Engineer: The target is the Disease resistance R13L4/SHOC-2-like LRR domain-containing protein from Gossypium: MNLRGTIPSQLGKLSFLLSLDLSSNNFYGHLPTELGQLHRLRIIQLSYNGLNGEIPTWLGNLHRVQRLEMKNNNFTGTIHQTLVNMSNLEILNLEFNQLSVQAPSSIVNISSLKAIDPIK

The starting minibinder is: MIKREKESNLPSIILIIDKGEEGKEETEVLEADLSKPDGYDYTKSFMDLIDYAYDKRKKKIEEYKRR

Predicted structure:
């Protein structure tokens, strides 16, 4: 069953995927957990959508990601400390979401952080 | 020049894949057709792109096994 206006879980079968750009669409709903299988990803651009839910902890499994851009979505909740496992992360942009103002102190160890916007 | 870079908030469904060439990192850029009217469900176009990418890599792997 394919969800209308959601990111298809079938992306998870593309283990050879290096970059995913779904920016500036009308995608809604949660990021599918199957994306946590894409261990070769380097760039994830999801900005300017209507994605919701919490920032998934499985993103911490994606050790090769260098750029994670998810600004201008409806993400809620907190940024979990598992994101520090993204040891190659150079750019993290979560501006213009509905995230909590309290980020884990360990997140500051990601040397390439661009911005974290705690204001709704 | 315009096609080289996304200029504004135009919709994008772009996948960059490893082509699976023998011992070489070669990439391919795959894009979905997003010229549909407002409110269109992009699921079919996106699913077609995913299937294309998967089938292309599967075919390349089979060719590699025959060398």
């Amino acid at each position: 069953m394919n969800l209308r206006g959601t990111i298809p879980s079938q992306l998870g079968k593309l283990s050879f995927l290096l970059s995913l750009d779904l920016s500036s669409n009308n995608f809604y709903g949660h990021l599918p957990t199957e994306l946590g299988q894409l261990h070769r990803l380097r760039i994830i651009q999801l900005s300017y959508n209507g994605l919701n839910g919490e920032i998934p902890t499985w993103l911490g499994n994606l050790h090769r990601v260098q750029r994670l851009e998810m600004k201008n979505n409806n993400f809620t909740g907190t940024i979990h400390q598992t994101l520090v496992n993204m040891s190659n992360l150079e750019i993290l942009n979560l501006e213009f979401n509905q995230l909590s103002v309290q980020a884990p102190s360990s997140i500051v160890n990601i040397s390439s952080l661009k911005a974290i916007d705690p204001i709704k | 020049m315009i096609k080289r870079e996304k200029e504004s908030n135009l919709p994008s469904i772009i996948l960059i894949i490893d082509k699976g060439e023998e011992g070489k990192e070669e990439t391919e850029v795959l894009e979905a057709d997003l010229s549909k009217p407002d409110g269109y469900d992009y699921t079919k176009s996106f699913m077609d792109l995913i299937d294309y990418a998967y089938d292309k890599r599967k075919k390349k792997i089979e060719e590699y096994k025959r060398r």

Analyst: All structures and binding outcomes here are computed predictions, not measurements.

Engineer: Binder Asn9 grazes target Ser24 and Tyr48, while Asp18 forms a salt bridge with target Arg40. Can I order p.Asn9Val with p.Asp18Tyr without losing binding?

Analyst: No, predicted binding drops. Val9 has no steady contact. Tyr18 keeps the backbone hydrogen bond to target Phe16 but cannot pair with Arg40's charge, a plausible cost.

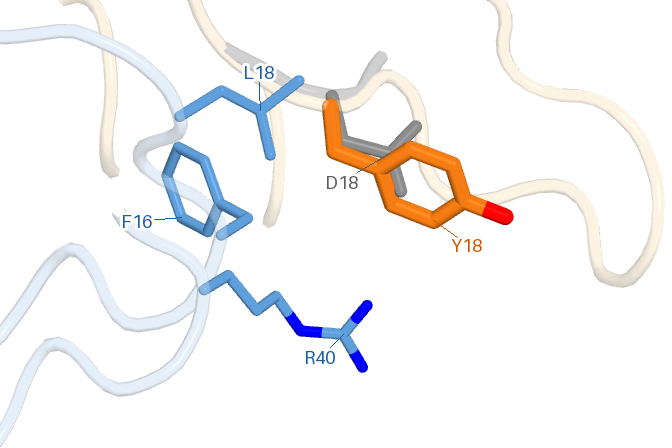
Binder p.Asp18Tyr, with the old side chain gray, the new one orange, and target Phe16, Leu18 and Arg40 blue. Each close-up shows one of several predicted models, with close polar atoms joined by dashes; the text goes by what most predictions agree on, which may be fewer bonds.

Engineer: Binder Leu10 brushes target Ser23 and Ser24, and Asp41 forms a salt bridge with target Arg4. Rate p.Leu10Arg with p.Asp41Glu: helps, hurts, or neutral?

Analyst: Neutral, as modelled, so neither is kept. The pose shifts and neither new residue holds a contact, suggesting that this bridge is dispensable.

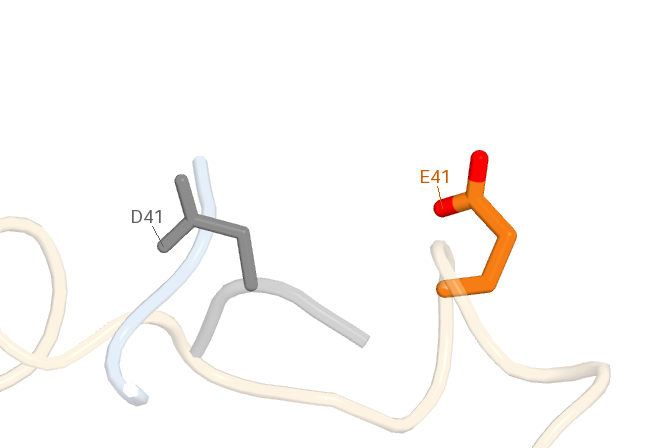
Binder p.Asp41Glu, with the old binder laid onto the new pose.

Engineer: Binder Ser12's backbone hydrogen-bonds to target Ser23 and Asn25. Would you estimate that p.Ser12Arg, with p.Asp41Gln at that same bridge, strengthens, weakens or preserves binding?

Analyst: Preserves it, by this prediction, and the parent sequence stays. Arg12 keeps those bonds and adds a salt bridge to target Asp21, while Gln41 loses target Arg4. The effects may cancel.

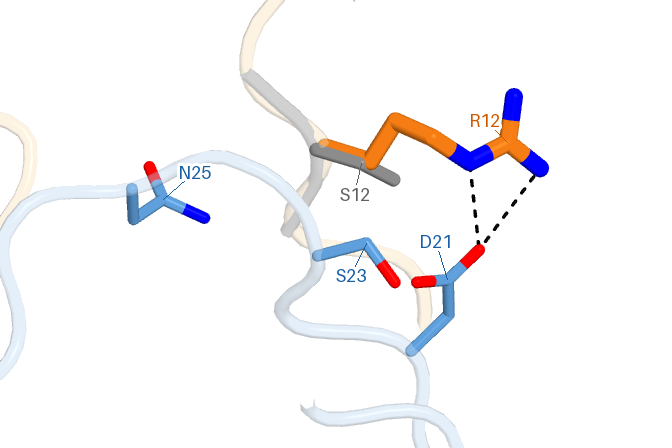
Binder p.Ser12Arg with target Asp21, Ser23 and Asn25.

Engineer: Binder Leu34 has no lasting target contact. Can I safely order p.Leu34Phe?

Analyst: Yes, predicted binding holds steady, though the mutation is not adopted. Phe34 only skims target Met1 and Asn25, and new packing elsewhere on target Asn2 and Leu3 apparently adds little.

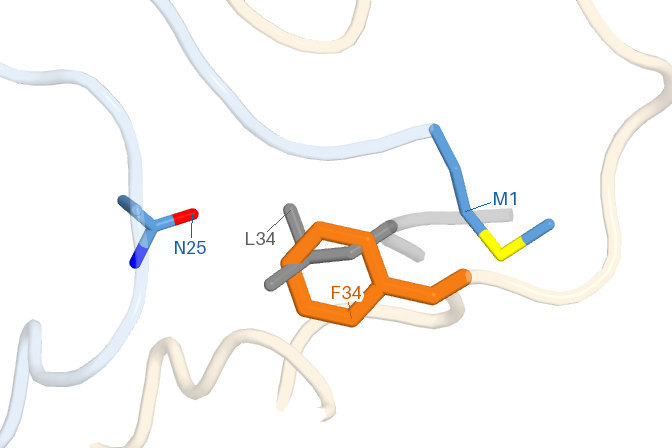
Binder p.Leu34Phe with target Met1 and Asn25.

Engineer: Neither binder Tyr40 nor Tyr42 steadily touches the target. How do you rate p.Tyr40Lys with p.Tyr42Glu?

Analyst: The pair helps predicted binding, and this variant becomes the parent sequence. Lys40 makes no steady contact, Glu42 in the helix grazes target Gly5 and Asn26, and binder Glu25 and Leu34 gain packing. The benefit may be indirect, and neither mutation can be credited alone.

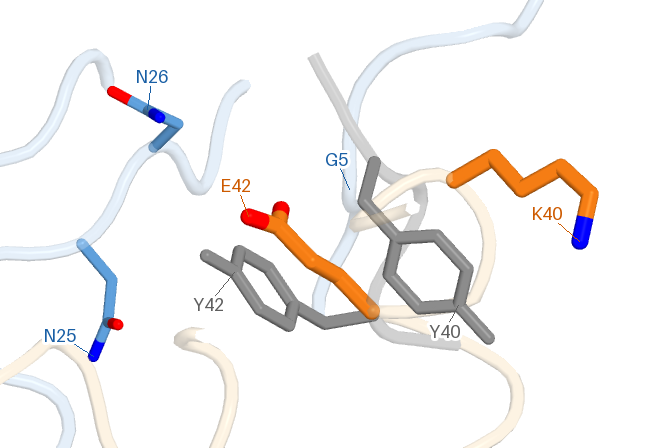
Binder p.Tyr42Glu and p.Tyr40Lys with target Gly5, Asn25 and Asn26.

Engineer: Binder Ile14, in the strand, pairs backbones with target Asp21, and helix residue Ala53 rests on target Leu14. What is your estimate for p.Ile14Met with p.Ala53Val?

Analyst: Predicted binding weakens greatly. Met14 keeps the pairing and Val53 adds target Phe16, but binder Ile13 loses target Phe27. The reshaped side chains may disturb neighbouring packing.

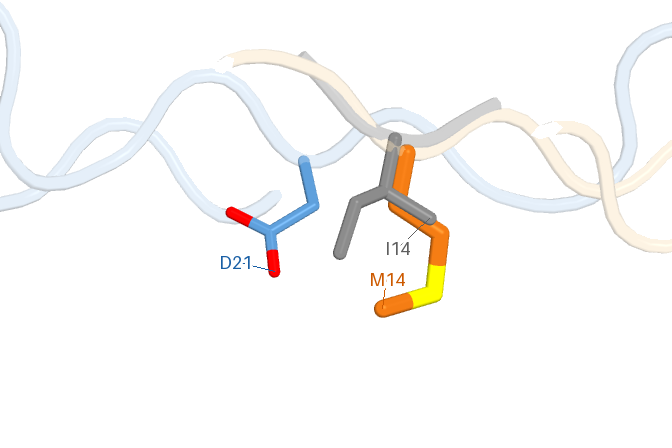
Binder p.Ile14Met with target Asp21.

Engineer: Binder loop residue Asp41 now lacks a steady contact. Can I order p.Asp41Thr without worrying?

Analyst: Yes, binding is predicted to improve, and Thr41 joins the parent sequence. It sits against target Leu3, which probably suits its methyl group better than a carboxylate. Binder Glu5 also gains a salt bridge to target Arg67, and binder Lys6 meets target Asp21.

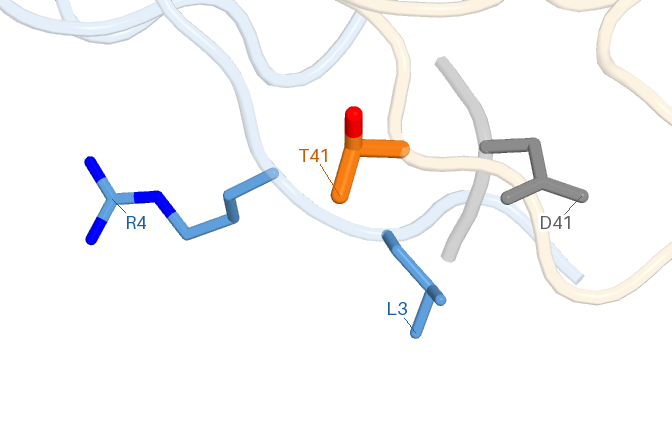
Binder p.Asp41Thr with target Leu3 and Arg4.

Engineer: Binder Ser12's backbone bonds to target Asn25, and helix residue Met47 lies against target Pro8 and Gln10. Rate p.Ser12Leu with p.Met47Ile.

Analyst: Hurts badly, in the prediction. Both keep those contacts, but binder Glu5 loses its bridge and binder Glu42 loses a backbone bond to target Leu3, so the damage looks indirect.

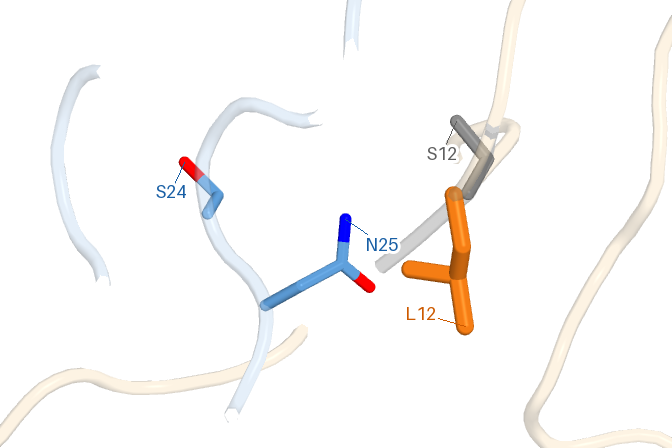
Binder p.Ser12Leu with target Ser24 and Asn25.

Engineer: Binder strand residue Ile17 touches target Phe16. Does p.Ile17Val, with p.Met47Gln at the Pro8 and Gln10 contact on the target, strengthen, weaken or preserve binding?

Analyst: Weakens it, by this prediction. Val17 adds target Leu17, but Gln47 loses Pro8, and binder Glu5 and Glu25 lose salt bridges. A polar amide may suit the proline ring less than methionine does.

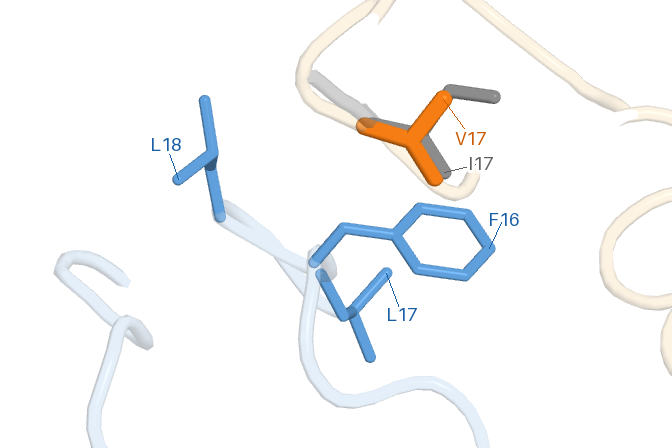
Binder p.Ile17Val with target Phe16, Leu17 and Leu18.

Engineer: Binder Leu34 lightly touches target Met1, Asn2 and Asn25, and Lys40 grazes target Leu3. Can I order p.Leu34Glu with p.Lys40Tyr without losing binding?

Analyst: No, predicted binding falls sharply. Glu34 only brushes Met1, Tyr40 has no steady contact, and binder Glu42 loses hydrogen bonds to target Leu3 and Asn26. This loop may help position the start of the helix.

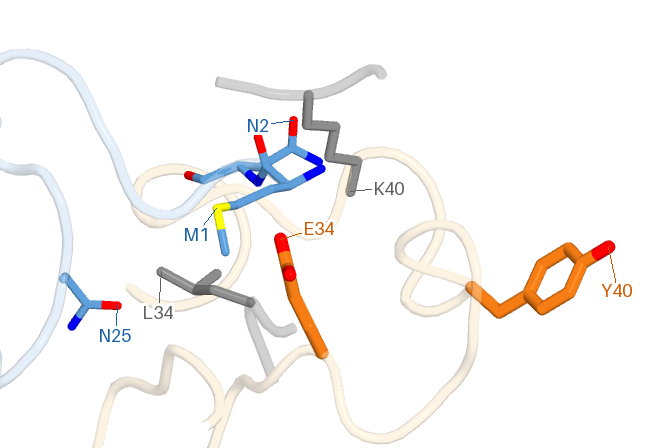
Binder p.Leu34Glu and p.Lys40Tyr with target Met1, Asn2 and Asn25.

Engineer: Binder Phe46 nestles among target Pro8, Leu11, Leu22 and Phe27, while Ile17 meets target Phe16. Rate p.Ile17Trp with p.Phe46Tyr.

Analyst: Hurts predicted binding severely. No reliable pose emerges, so the new contacts are unknown. Burying a hydroxyl in that nonpolar pocket could be costly, as could tryptophan's bulk.

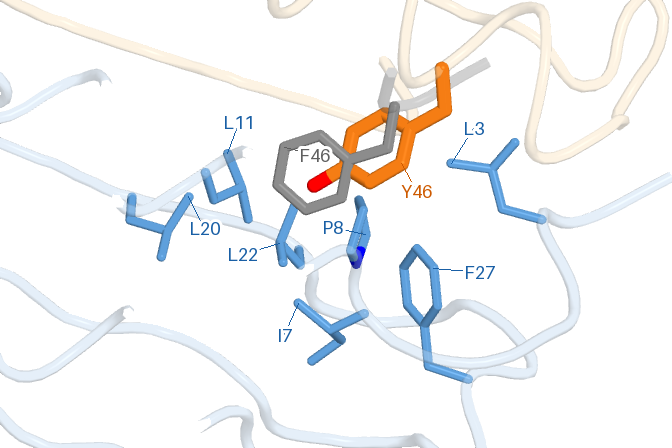
Binder p.Phe46Tyr with target Leu3, Ile7, Pro8, Leu11, Leu20, Leu22 and Phe27.

Engineer: Binder Glu42 hydrogen-bonds to the backbone of target Leu3, Asn26 and Phe27, and Leu34 skims the target's N-terminus. Your best estimate for p.Leu34Glu with p.Glu42Asp?

Analyst: Much weaker, as computed. The pose shifts, Glu34 meets target Leu3, and Asp42 holds no contact. Aspartate may be too short to reach, though Glu34 appears in another poor variant too.

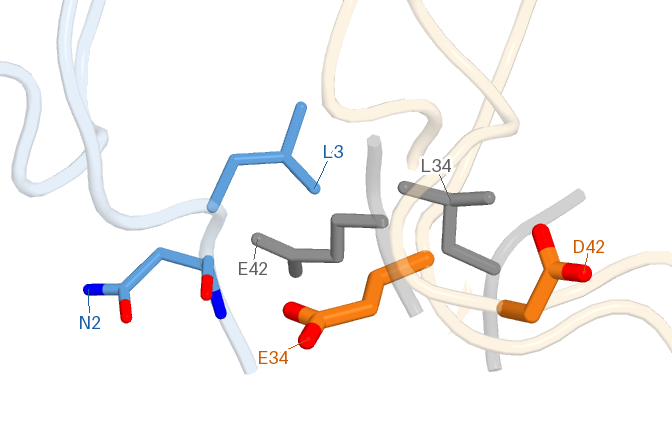
Binder p.Glu42Asp and p.Leu34Glu with target Asn2 and Leu3, the old binder laid onto the new pose.

Engineer: Binder Ile14 pairs with target Asp21, and loop residue Ser35 brushes target Met1 and Asn2. Can I safely order p.Ile14Val with p.Ser35Ile?

Analyst: No, a large drop is predicted. Val14 keeps the backbone bond, Ile35 has no steady contact, and binder Glu5, Lys6 and Ile13 lose interactions. The local contacts do not explain so large a loss.

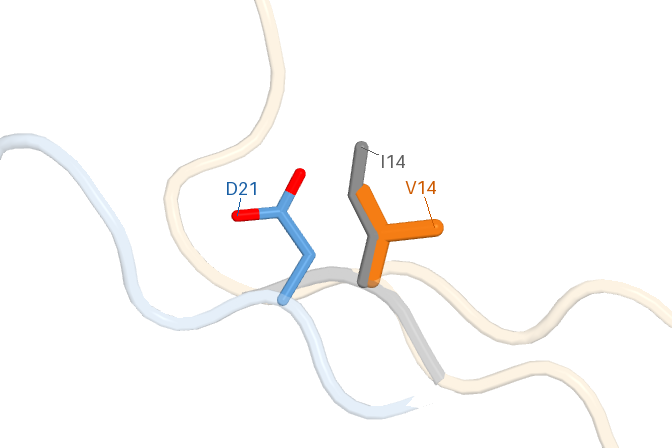
Binder p.Ile14Val with target Asp21.

Engineer: Binder Ile2 leans on target Leu18, and Ser12 bonds to target Asn25. Does p.Ile2Leu with p.Ser12Asp help, hurt or neither?

Analyst: Hurts greatly, as modelled. The pose shifts and Leu2 only grazes target Tyr48, while Asp12 keeps its backbone bond. Lost nonpolar packing may contribute, as may repulsion between Asp12 and target Asp21.

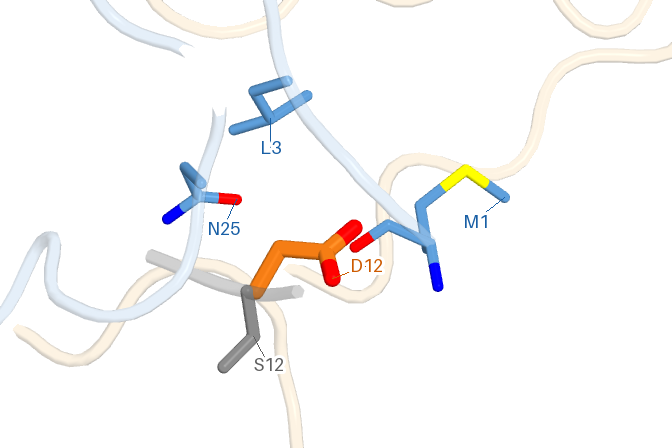
Binder p.Ser12Asp with target Met1, Leu3 and Asn25.

Engineer: Binder Ser35 and Gly39 lightly touch the target's N-terminal residues. Does p.Ser35Val with p.Gly39Trp strengthen, weaken or preserve binding?

Analyst: Weakens it markedly, by this prediction. Neither new residue holds a contact, and binder Glu42 loses its bond to target Leu3. The loop may need small, flexible residues here.

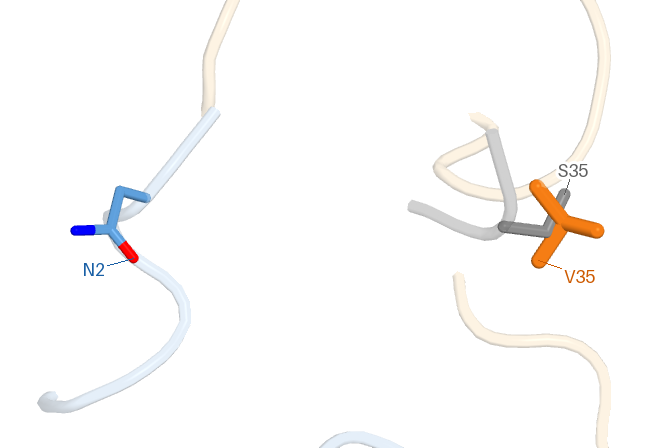
Binder p.Ser35Val with target Asn2.

Engineer: Binder Met47 covers target Pro8 and Gln10. Can I order p.Met47Lys without worrying?

Analyst: No, predicted binding drops steeply. Lys47 keeps only Pro8, and binder Glu5 and Glu42 lose polar contacts. With this mutation isolated, a positive charge seems poorly suited to the edge of this nonpolar patch.

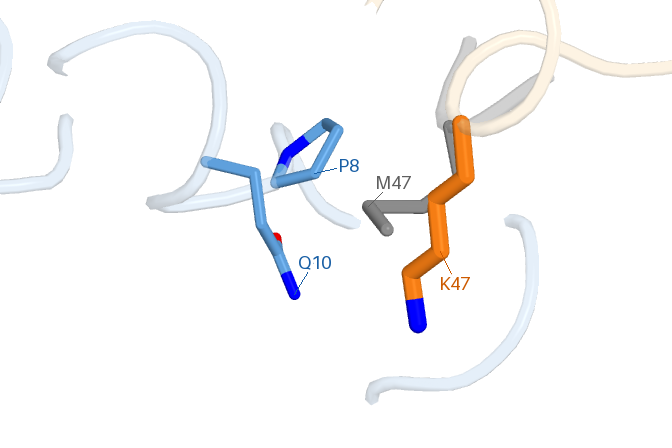
Binder p.Met47Lys with target Pro8 and Gln10.

Engineer: Binder Arg4's backbone bonds to target Gln45, while binder Lys19 has no steady contact. Rate p.Arg4Lys with p.Lys19Ile.

Analyst: Helps, in the prediction, so both are kept. Lys4 grazes target Asp21 and Gln45, and Ile19 makes no lasting contact. Elsewhere, binder Leu34 and Lys40 gain backbone bonds to target Asn2 and Leu3 respectively, and binder Ile17 reaches target Leu17. The gain appears indirect and cannot be assigned to either mutation.

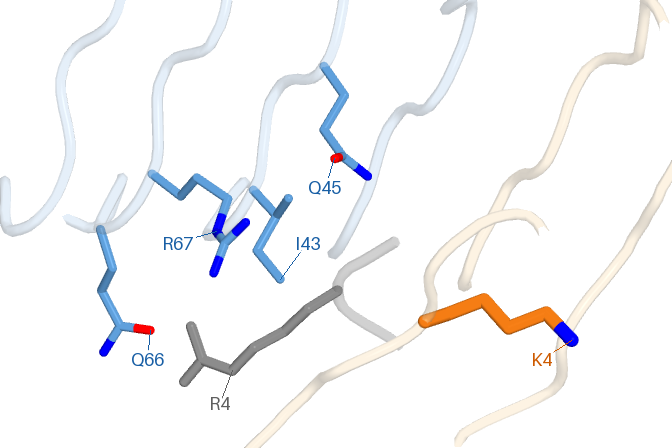
Binder p.Arg4Lys with target Ile43, Gln45, Gln66 and Arg67.

Engineer: Which design is best overall?

Analyst: The one carrying p.Arg4Lys, p.Lys19Ile, p.Tyr40Lys, p.Asp41Thr and p.Tyr42Glu. It is predicted to bind far better than the start, with a confidently modelled interface: MIKKEKESNLPSIILIIDIGEEGKEETEVLEADLSKPDGKTETKSFMDLIDYAYDKRKKKIEEYKRR

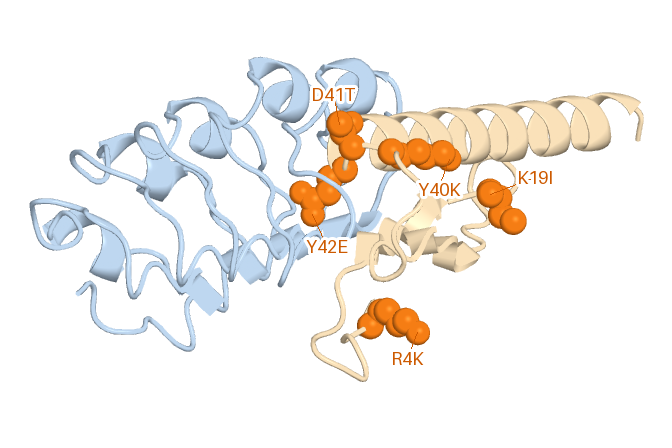
The final complex, with the target pale blue, the binder pale orange, and side chains that differ from the start as orange spheres.

Engineer: What does this target want from a binder?

Analyst: The predictions favor a binder strand whose Ile14, Ile16 and Asp18 pair backbones with the target between Phe16 and Asp21, while binder Ile13, Leu15 and Ile17 supply nonpolar packing. On the helix, they favor Phe46, Met47, Ile50 and Tyr54 over the largely hydrophobic surface around target Pro8, Leu11 and Leu14. Complementary charges surround this core: binder Asp18 and Glu25 with target Arg40, Glu25 also with target Arg42, binder Lys6 with target Asp21, and binder Asp51 with target Lys13.

They also favor a binder loop that bonds along the backbone of target Met1 to Leu3, with Thr41 against Leu3 and Glu42 long enough to reach the backbone of target Asn26 and Phe27.

The clearest thing to avoid is lysine at binder position 47. Evidence from paired mutations also argues against removing the binder's charge at 18, shortening Glu42, placing glutamate at 34, replacing Ile14, or enlarging Ser35, Gly39 or Phe46.